The surface covered by the binder, a nanobody, was a mixed polar and hydrophobic face of a DUF504 domain-containing protein from Nitrososphaerota. It took in two strands, the acidic turn between them, a helix and a nonpolar stretch of loop. Every structure and every effect on binding described here was predicted by computation, and none was measured.

Target sequence: MARKGRLEEIFSKALYADDAALYSVSYRDFENIVEVSLPEFVSLSENLQVIPQNRIVLVKKGNQILYRKHGY

Starting nanobody sequence: QVQLQESGGGLVQPGGSLRLSCAASGFTSRIVSMRWYRQAPGEEREFVAFIVIRIGRINYADSVKGRFTISRDNGKNTLYLQMNSLKPEDTAVYFCVADNFRFGYSWGQGTQVTVSS

The two are predicted to dock like this:
Amino acid sequence: MARKGRLEEIFSKALYADDAALYSVSYRDFENIVEVSLPEFVSLSENLQVIPQNRIVLVKKGNQILYRKHGY
Amino acid sequence: QVQLQESGGGLVQPGGSLRLSCAASGFTSRIVSMRWYRQAPGEEREFVAFIVIRIGRINYADSVKGRFTISRDNGKNTLYLQMNSLKPEDTAVYFCVADNFRFGYSWGQGTQVTVSS
């Protein structure tokens, strides 16, 4: 369970200290879960200025889960 | 804000086709995704299809895969839903929805599709 990790800390590490292309962000869009790469999410979120935190359900690096919203 | 106007609904026989349009106006440069929902009388609304605009990712509900195609007008803020091989179960009001991470969801008023002999 990765609830204690802050999304902002994960994104900052991925963008500035690791290979962001290895990360994926899954967010809820009504009943669908949309999975995009972190670079794609940066584009969708206006360079992380508009992050819908309550809609983010999963962040992974490869198969490693870094963040999972409770109940997912 | 974003305003959405659907059109193209109507009465069609089973097996027929219709093309729905959704014209977006207003503050459209920050739309993240657009989608179609439908709602039959007395039922909950049902997801049909969506597209993530900037990356072109498309999803369909299982019930419409292979029959419906979502697409966009090049350079214009118009979303289309091509509906082929229509069945009576496709009868519903079809709604266009736009998602913006800052402003949330905007809904159109809907267009009626009726599939009946």
């Amino acid at each position: 369970m990765a609830r204690k990790g802050r999304l902002e800390e994960i994104f900052s590490k991925a963008l500035y200290a690791d290979d962001a292309a290895l990360y994926s962000v899954s967010y809820r869009d009504f009943e669908n879960i949309v999975e995009v790469s972190l670079p794609e999410f940066v584009s969708l979120s206006e360079n992380l200025q508009v992050i819908p935190q309550n809609r983010i359900v999963l962040v992974k690096k490869g198969n490693q889960i870094l963040y999972r919203k409770h109940g997912y | 804000q974003v305003q959405l106007q659907e059109s193209g609904g109507g009465l069609v026989q089973p097996g027929g086709s219709l093309r729905l349009s959704c014209a977006a106006s207003g503050f459209t440069s920050r739309i993240v995704s657009m989608r179609w929902y439908r709602q039959a009388p007395g039922e909950e609304r049902e997801f049909v299809a969506f597209i993530v605009i900037r990356i072109g990712r498309i999803n369909y509900a299982d019930s419409v895969k292979g029959r419906f195609t979502i697409s966009r007008d090049n350079g214009k803020n118009t979303l289309y839903l091509q509906m082929n091989s229509l069945k009576p179960e496709d009868t519903a009001v079809y709604f266009c929805v736009a998602d913006n991470f800052r402003f949330g969801y905007s809904w159109g008023q809907g267009t009626q599709v009726t599939v009946s002999s």

Residues are numbered sequentially along each chain, without an antibody numbering scheme, and all mutations were in the binder. At the start, the binder's CDR3 and framework surrounded target Phe30, its CDR2 lay along target Val34, Glu40 and Leu44, and its CDR1 reached target Asp29 and Glu46.

## Round 1: Val32Ile, Phe101Tyr

In CDR1, Val32 rested on target Leu44. In CDR3, Phe101 lay among target Tyr27, Phe41, Leu44, Ser45, Val50, Pro52 and Arg55. Enlarging both gave a variant that underperformed the starting design in silico, and it was dropped. No reliable pose emerged, so contacts could not explain the loss.

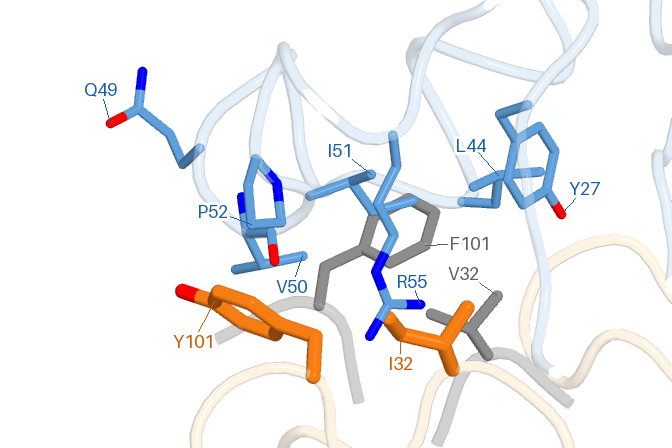
Phe101Tyr and Val32Ile near target Tyr27, Leu44, Val50 and Pro52, with old side chains gray, new ones orange and target residues blue. Each close-up shows one of several predicted models, with close polar atoms joined by dashes; the text goes by what most predictions agree on, which may be fewer bonds.

## Round 2: Ser33Gly, Tyr105Trp

Ser33 in CDR1 hydrogen-bonded to target Asp29, while Tyr105 in CDR3 bonded to target Asp29 and Arg55 and leaned on Phe30. Computed binding went down sharply. The complex could not be modelled with confidence; the missing serine hydroxyl or the bulky indole may have been responsible.

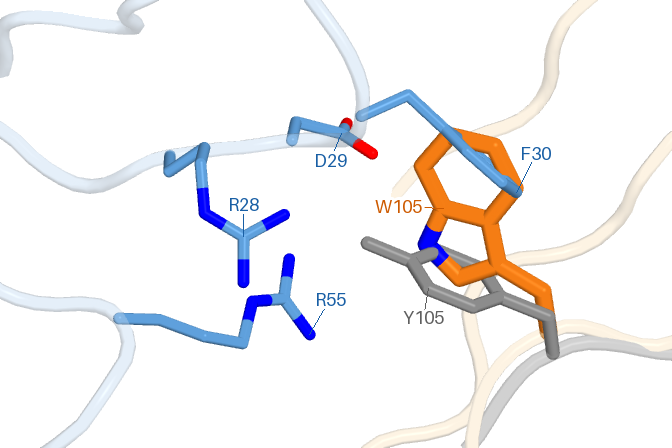
Tyr105Trp, laid onto the earlier design's pose, beside target Asp29, Phe30 and Arg55.

## Round 3: Val32Ile, Arg54Lys, Asp99Asn, Arg102Ala

Val32 touched target Leu44, and Arg54 in CDR2 bonded to the backbone of target Ser43. In CDR3, Asp99 paired with target Arg55 but sat near the like-charged Asp29, and Arg102 engaged target Glu46 and Val50. The combination was inferior by the score, leaving the starting design in place. With an uncertain pose, no single mutation could be blamed.

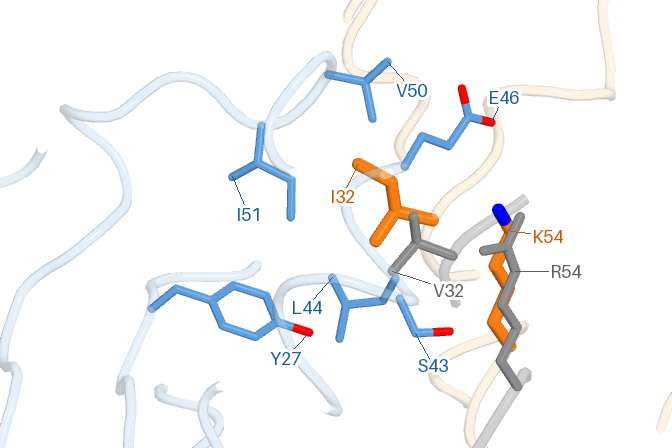
Arg54Lys and Val32Ile near target Ser43, Leu44, Glu46 and Val50.

## Round 4: Val32Ile, Tyr105Val

These mutations replaced the valine on target Leu44 and the tyrosine that reached target Asp29, Phe30 and Arg55. Together they were predicted to boost binding, and the variant became the best design so far.

Ile32 extended from target Leu44 to Val50 and Ile51, while Val105 kept only the contact with target Phe30. Binder Asp99 gained a bond to the Phe30 backbone, and binder Phe101 shifted from target Phe41 and Leu44 toward Asp29 and Ile51. Wider hydrophobic coverage at 32 and less bulk at 105 may have let CDR3 settle better, though their shares could not be separated.

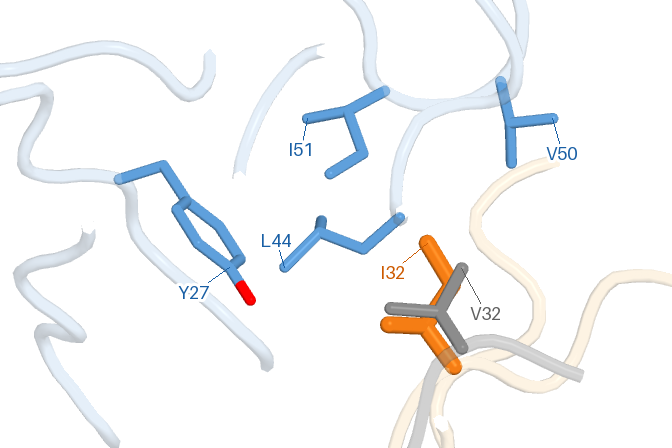
Val32Ile against target Tyr27, Leu44, Val50 and Ile51.

## Round 5: Phe101Tyr

Phe101 now lay against target Asp29, Ile51, Pro52 and Arg55. Adding a hydroxyl proved inferior by the score to the round 4 design. Tyr101 touched only target Val50 and Pro52, and binder Ile32 lost target Leu44 and Val50. In these surroundings the hydroxyl apparently displaced the ring, a cost that a salt bridge from binder Arg30 to target Glu46 did not offset.

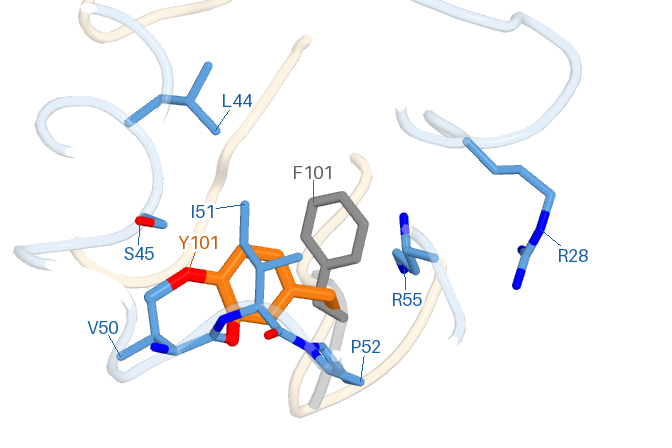
Phe101Tyr near target Val50, Ile51, Pro52 and Arg55.

## Round 6: Phe101Tyr, Arg102Ser

The same phenylalanine, on target Asp29, Ile51, Pro52 and Arg55, was mutated along with Arg102, which by then had no stable partner. Computed binding fell, and neither change was kept. Tyr101 bonded to the backbone of target Leu44 and touched Val50 and Ile51, while Ser102 stayed unengaged. Binder Ile32 lost its hydrophobic partners, again suggesting that the tyrosine disturbed nearby packing.

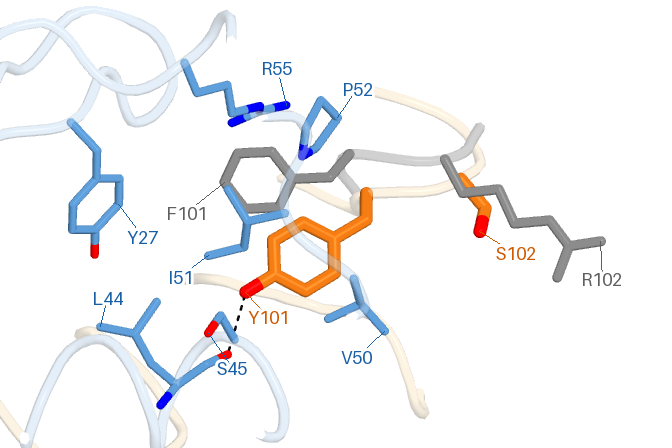
Phe101Tyr and Arg102Ser near target Leu44, Val50, Ile51 and Pro52.

## Round 7: Arg54Gln

Arg54 bonded to the backbone of target Ser43 and formed a salt bridge with Glu46. Its replacement was predicted to diminish binding. Gln54 only grazed target Ser43 and Leu44, probably because a shorter, neutral side chain was a poorer match for this acidic end of the helix.

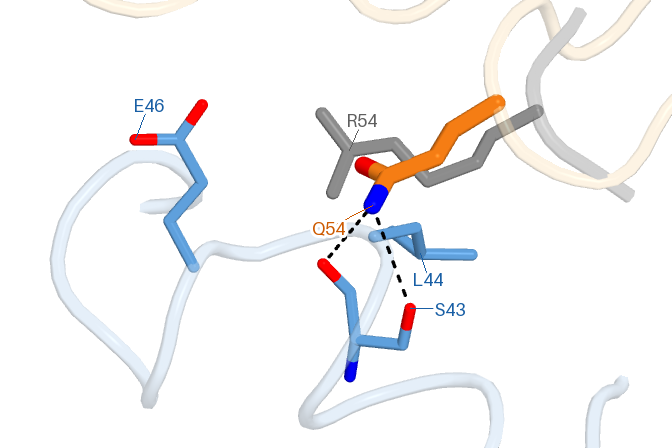
Arg54Gln beside target Ser43, Leu44 and Glu46.

## Round 8: Arg30Asn

Arg30 in CDR1 rested on target Val50. The asparagine variant underperformed in silico, so the round 4 design stood. Asn30 hardly reached target Glu46 or Val50, and binder Ile32 lost target Val50 and Ile51. The long arginine side chain may have helped to cover the edge of this hydrophobic patch.

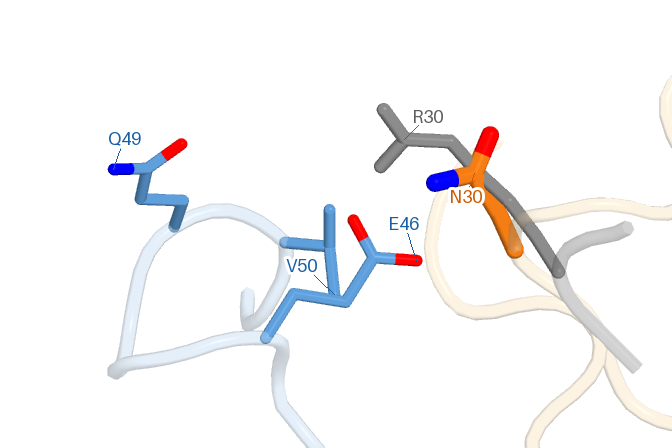
Arg30Asn near target Glu46, Gln49 and Val50.

## Round 9: Arg35His, Arg54Lys, Arg57Lys, Phe101Tyr

Arg35 in CDR1 formed a salt bridge with target Asp29, bonded to its backbone and touched Phe30. In CDR2, Arg54 engaged target Ser43 and Glu46, and Arg57 engaged the target's Glu35 backbone and Glu40. Phe101 lay on target Asp29, Ile51, Pro52 and Arg55. Computed binding went up, and all four mutations were carried forward.

His35 hydrogen-bonded to target Asp29 and Asn32. Lys54 bonded to target Ser43 and lay on Leu44, while Lys57 kept the Glu35 backbone bond and rested on target Val34. Tyr101 retained the phenylalanine's partners, added target Val50 and bonded to Asp29. The smaller histidine may have made room near Asp29 for a hydroxyl that had been costly alone, but no variant isolated the source of the gain. It came despite the loss of the arginines' salt bridges.

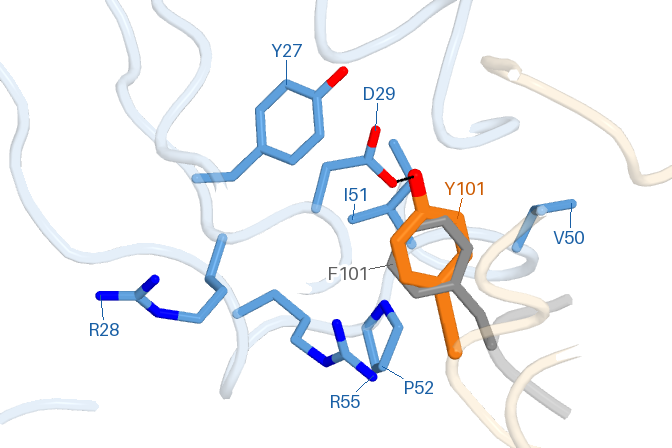
Phe101Tyr among target Asp29, Val50, Ile51, Pro52 and Arg55.

## Round 10: Val52Asn, Tyr101Trp

Val52 in CDR2 touched target Leu44, and Tyr101 bonded to target Asp29 while covering Val50, Ile51, Pro52 and Arg55. The variant was far inferior by the score to the round 9 design. Asn52 bonded to target Tyr27 instead of packing on Leu44. Trp101 made broad contact but lost Asp29, and binder Ile32 left target Val50 and Ile51. Crowding by the indole, or a polar group in a nonpolar site, could account for the drop.

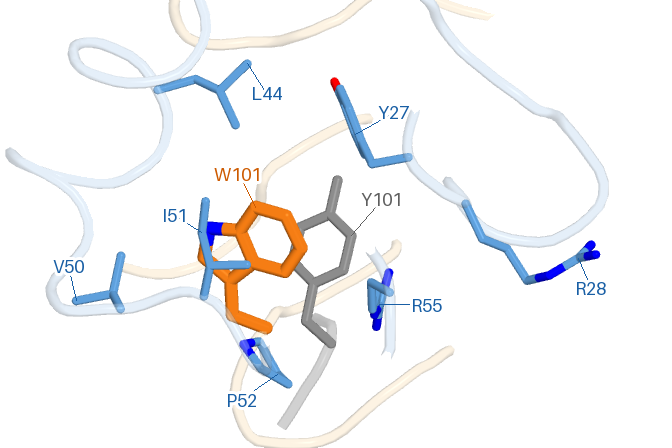
Tyr101Trp among target Tyr27, Leu44, Val50, Ile51 and Pro52.

## Round 11: Ser29Asn, Ser33Tyr, Phe50Arg, Val97Arg

Ser29 in CDR1 had no lasting contact, and Ser33 bonded to target Asp29. Phe50 in CDR2 covered target Asn32 and Val34, and Val97 in CDR3 touched target Phe30. The set was predicted to diminish binding greatly and was discarded. No dependable pose was found, although a large ring at 33 and charges at two packing positions were plausible causes.

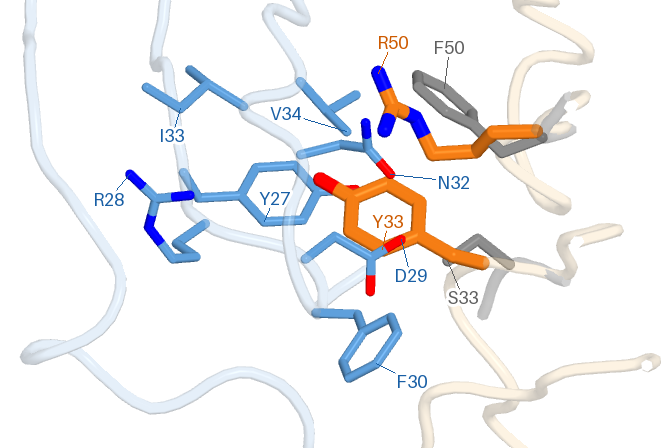
Ser33Tyr and Phe50Arg, laid onto the earlier design's pose, near target Asp29, Phe30, Asn32 and Val34.

## Round 12: Arg30Leu, Val52Ala, Lys54Ser, Tyr101Asn

Arg30 touched target Val50, Val52 and Lys54 shared target Leu44, and Lys54 also bonded to Ser43. Tyr101 spanned target Asp29, Val50, Ile51, Pro52 and Arg55. Computed binding dropped steeply. The pose was unreliable, but every replacement was smaller, so much of the packing surface was probably removed.

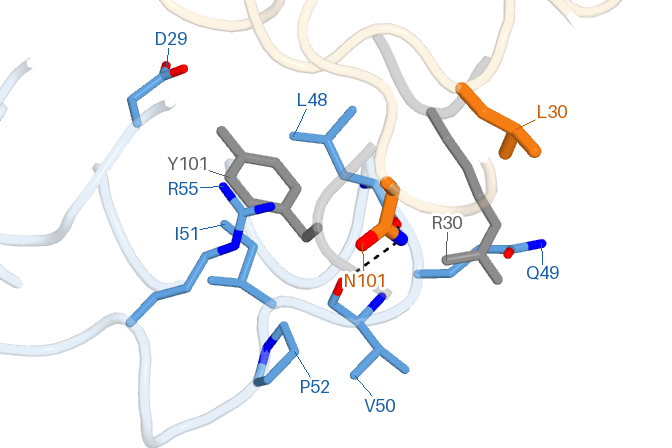
Tyr101Asn and Arg30Leu near target Asp29, Val50, Ile51 and Pro52.

## Round 13: Tyr101Phe, Arg102Ala

Tyr101 hydrogen-bonded to target Asp29, while Arg102 now bonded to the backbone of target Leu48 and Gln49 and touched Pro52. This pair underperformed the round 9 design in silico and was not retained. Phe101 kept the nonpolar contacts and added target Tyr27 but lost Asp29; Ala102 held nothing steadily. Either loss of hydrogen bonding could have mattered, as could binder Ile32 leaving target Val50 and Ile51.

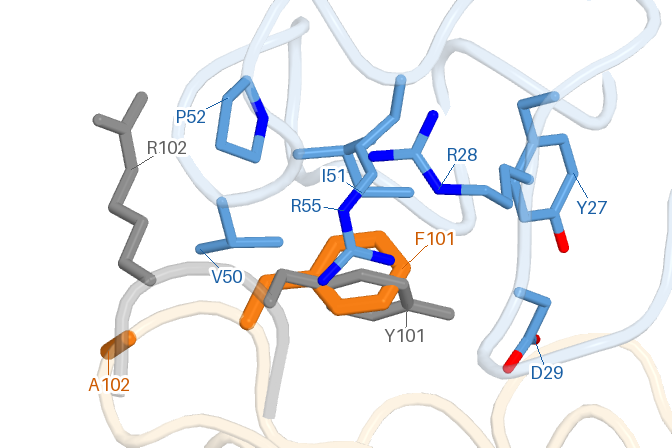
Tyr101Phe and Arg102Ala near target Tyr27, Asp29, Val50 and Pro52.

## Round 14: Asp99Asn

Asp99 formed a salt bridge with target Arg55, touched Phe30 and bonded to its backbone, but remained close to the negative Asp29. The amide was superior by the score, making this the best design so far.

Asn99 hydrogen-bonded to target Asp29, and binder Tyr101 gained target Tyr27 and a bond to the Arg28 backbone. Because this mutation was made alone, the gain belonged to it. Turning a repulsion into a hydrogen bond, at almost the same size, apparently outweighed the lost salt bridge.

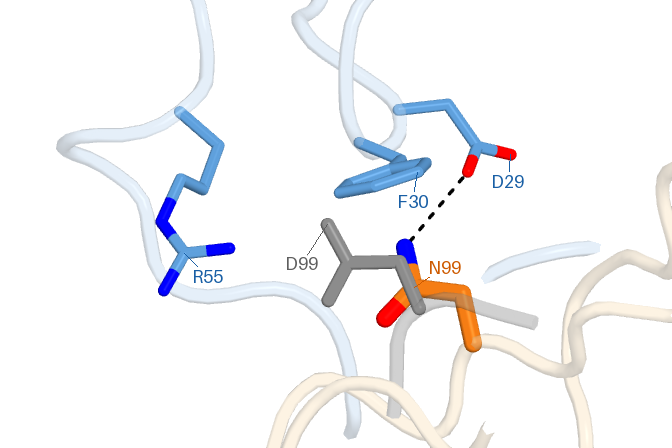
Asp99Asn beside target Asp29, Phe30 and Arg55.

## Round 15: Tyr101Phe, Val105Tyr

Tyr101 bonded to the backbone of target Arg28 and lay on Tyr27, Asp29, Ile51, Pro52 and Arg55, while Val105 touched target Phe30. Restoring both starting residues sent computed binding far below that of the round 14 design. Phe101 kept the packing without the hydrogen bond. Tyr105 touched Phe30 and bonded to its backbone, but binder Val97 lost Phe30, suggesting that the ring crowded this site.

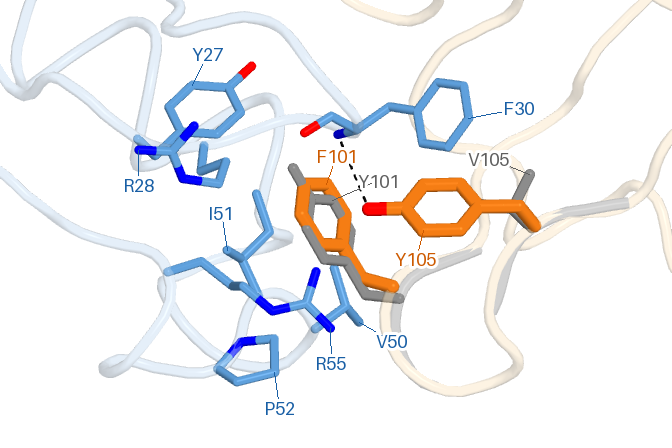
Tyr101Phe and Val105Tyr near target Tyr27, Arg28, Phe30 and Arg55.

## Round 16: Ile55Val, Val105Phe

Ile55 in CDR2 rested on target Glu40 and Leu44, and Val105 on target Phe30. The variant underperformed by a wide margin in silico. Both new residues kept the same partners, although binder Lys57 lost target Val34 and binder Tyr101 lost its packing on target Asp29. These shifts did little to explain so large a drop, but an aromatic residue at 105 had again accompanied one.

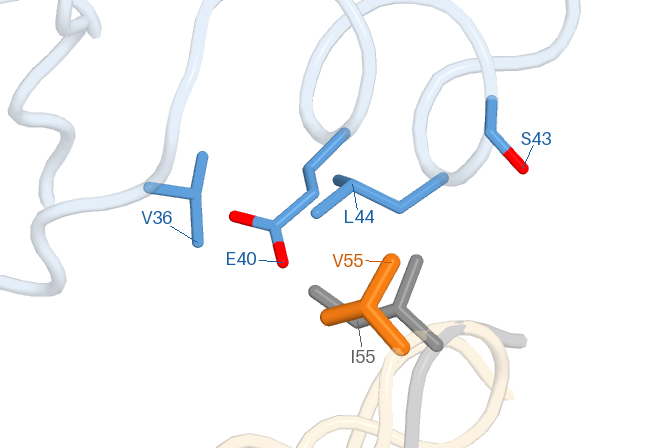
Ile55Val near target Val36, Glu40, Ser43 and Leu44.

## Round 17: Val52Thr

Val52 sat against target Leu44. Exchanging one of its methyl groups for a hydroxyl was predicted to diminish binding. Thr52 left Leu44 and only brushed target Tyr27 and Asp29, and binder Tyr101 stopped packing on those two residues. Since the shape hardly changed, polarity was the likely problem.

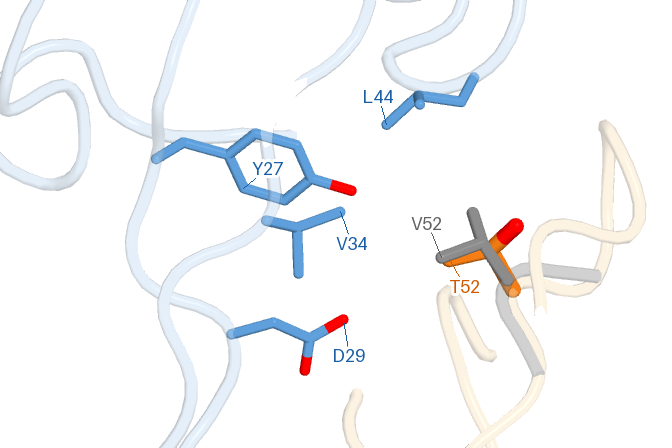
Val52Thr near target Tyr27, Asp29, Val34 and Leu44.

## Round 18: Lys54Asp, Tyr101Glu

Lys54 lay along target Ser43 and Leu44, and Tyr101 bridged the target's Tyr27 to Asp29 segment and its Ile51, Pro52 and Arg55. With acids at both positions, the design was far inferior by the score. Asp54 scarcely met Leu44, and Glu101 touched only target Val50. Lost packing and added negative charge against an acidic surface probably both contributed.

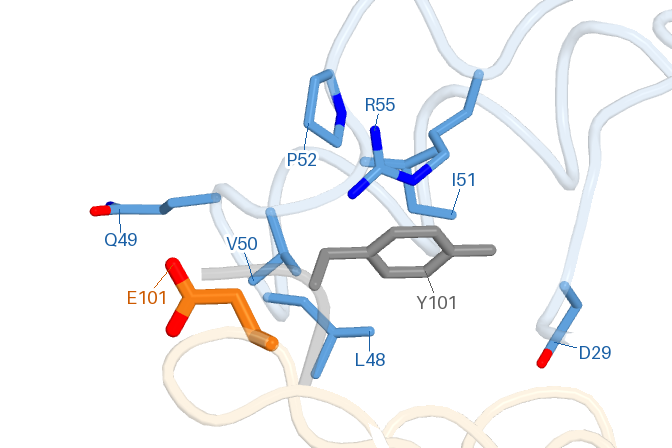
Tyr101Glu near target Asp29, Val50, Ile51, Pro52 and Arg55.

## What the predictions favor

The round 14 design was the best overall, carrying Val32Ile, Arg35His, Arg54Lys, Arg57Lys, Asp99Asn, Phe101Tyr and Tyr105Val. It was far superior to the start by the score, with an interface predicted at moderate confidence.

Final nanobody sequence: QVQLQESGGGLVQPGGSLRLSCAASGFTSRIISMHWYRQAPGEEREFVAFIVIKIGKINYADSVKGRFTISRDNGKNTLYLQMNSLKPEDTAVYFCVANNYRFGVSWGQGTQVTVSS

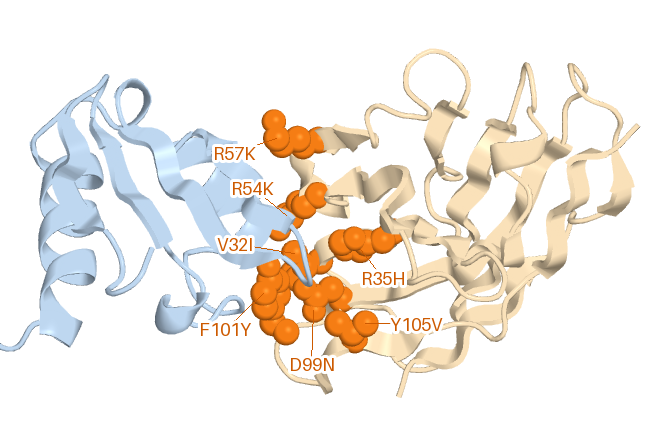
The final complex, with the target pale blue, the binder pale orange and the side chains that differ from the start as orange spheres.

The predictions favored neutral hydrogen-bond donors around target Asp29, supplied by binder Ser33, His35 and Asn99. Target Phe30 was enclosed by binder Tyr37, Val97, Val105 and Trp107, with compact valine the apparent preference at 105. Binder Phe47 and Phe50 covered target Asn32, Phe50 and Lys57 covered Val34, and binder Arg45 paired with target Glu31.

Target Leu44 and Val50 were best served by nonpolar residues at binder positions 32, 52 and 55, flanked by long basic side chains at 30 and 54. Position 101 suited a single aromatic ring spanning target Tyr27, Ile51, Pro52 and Arg55, with tyrosine favored only once the round 9 mutations accompanied it.

Single mutations argued against an acid at 99, a polar residue at 52, and shorter neutral side chains at 30 and 54. Combined mutations argued less directly against aromatic bulk at 105, replacement of Ser33, an acid at 54, and tryptophan or non-aromatic residues at 101.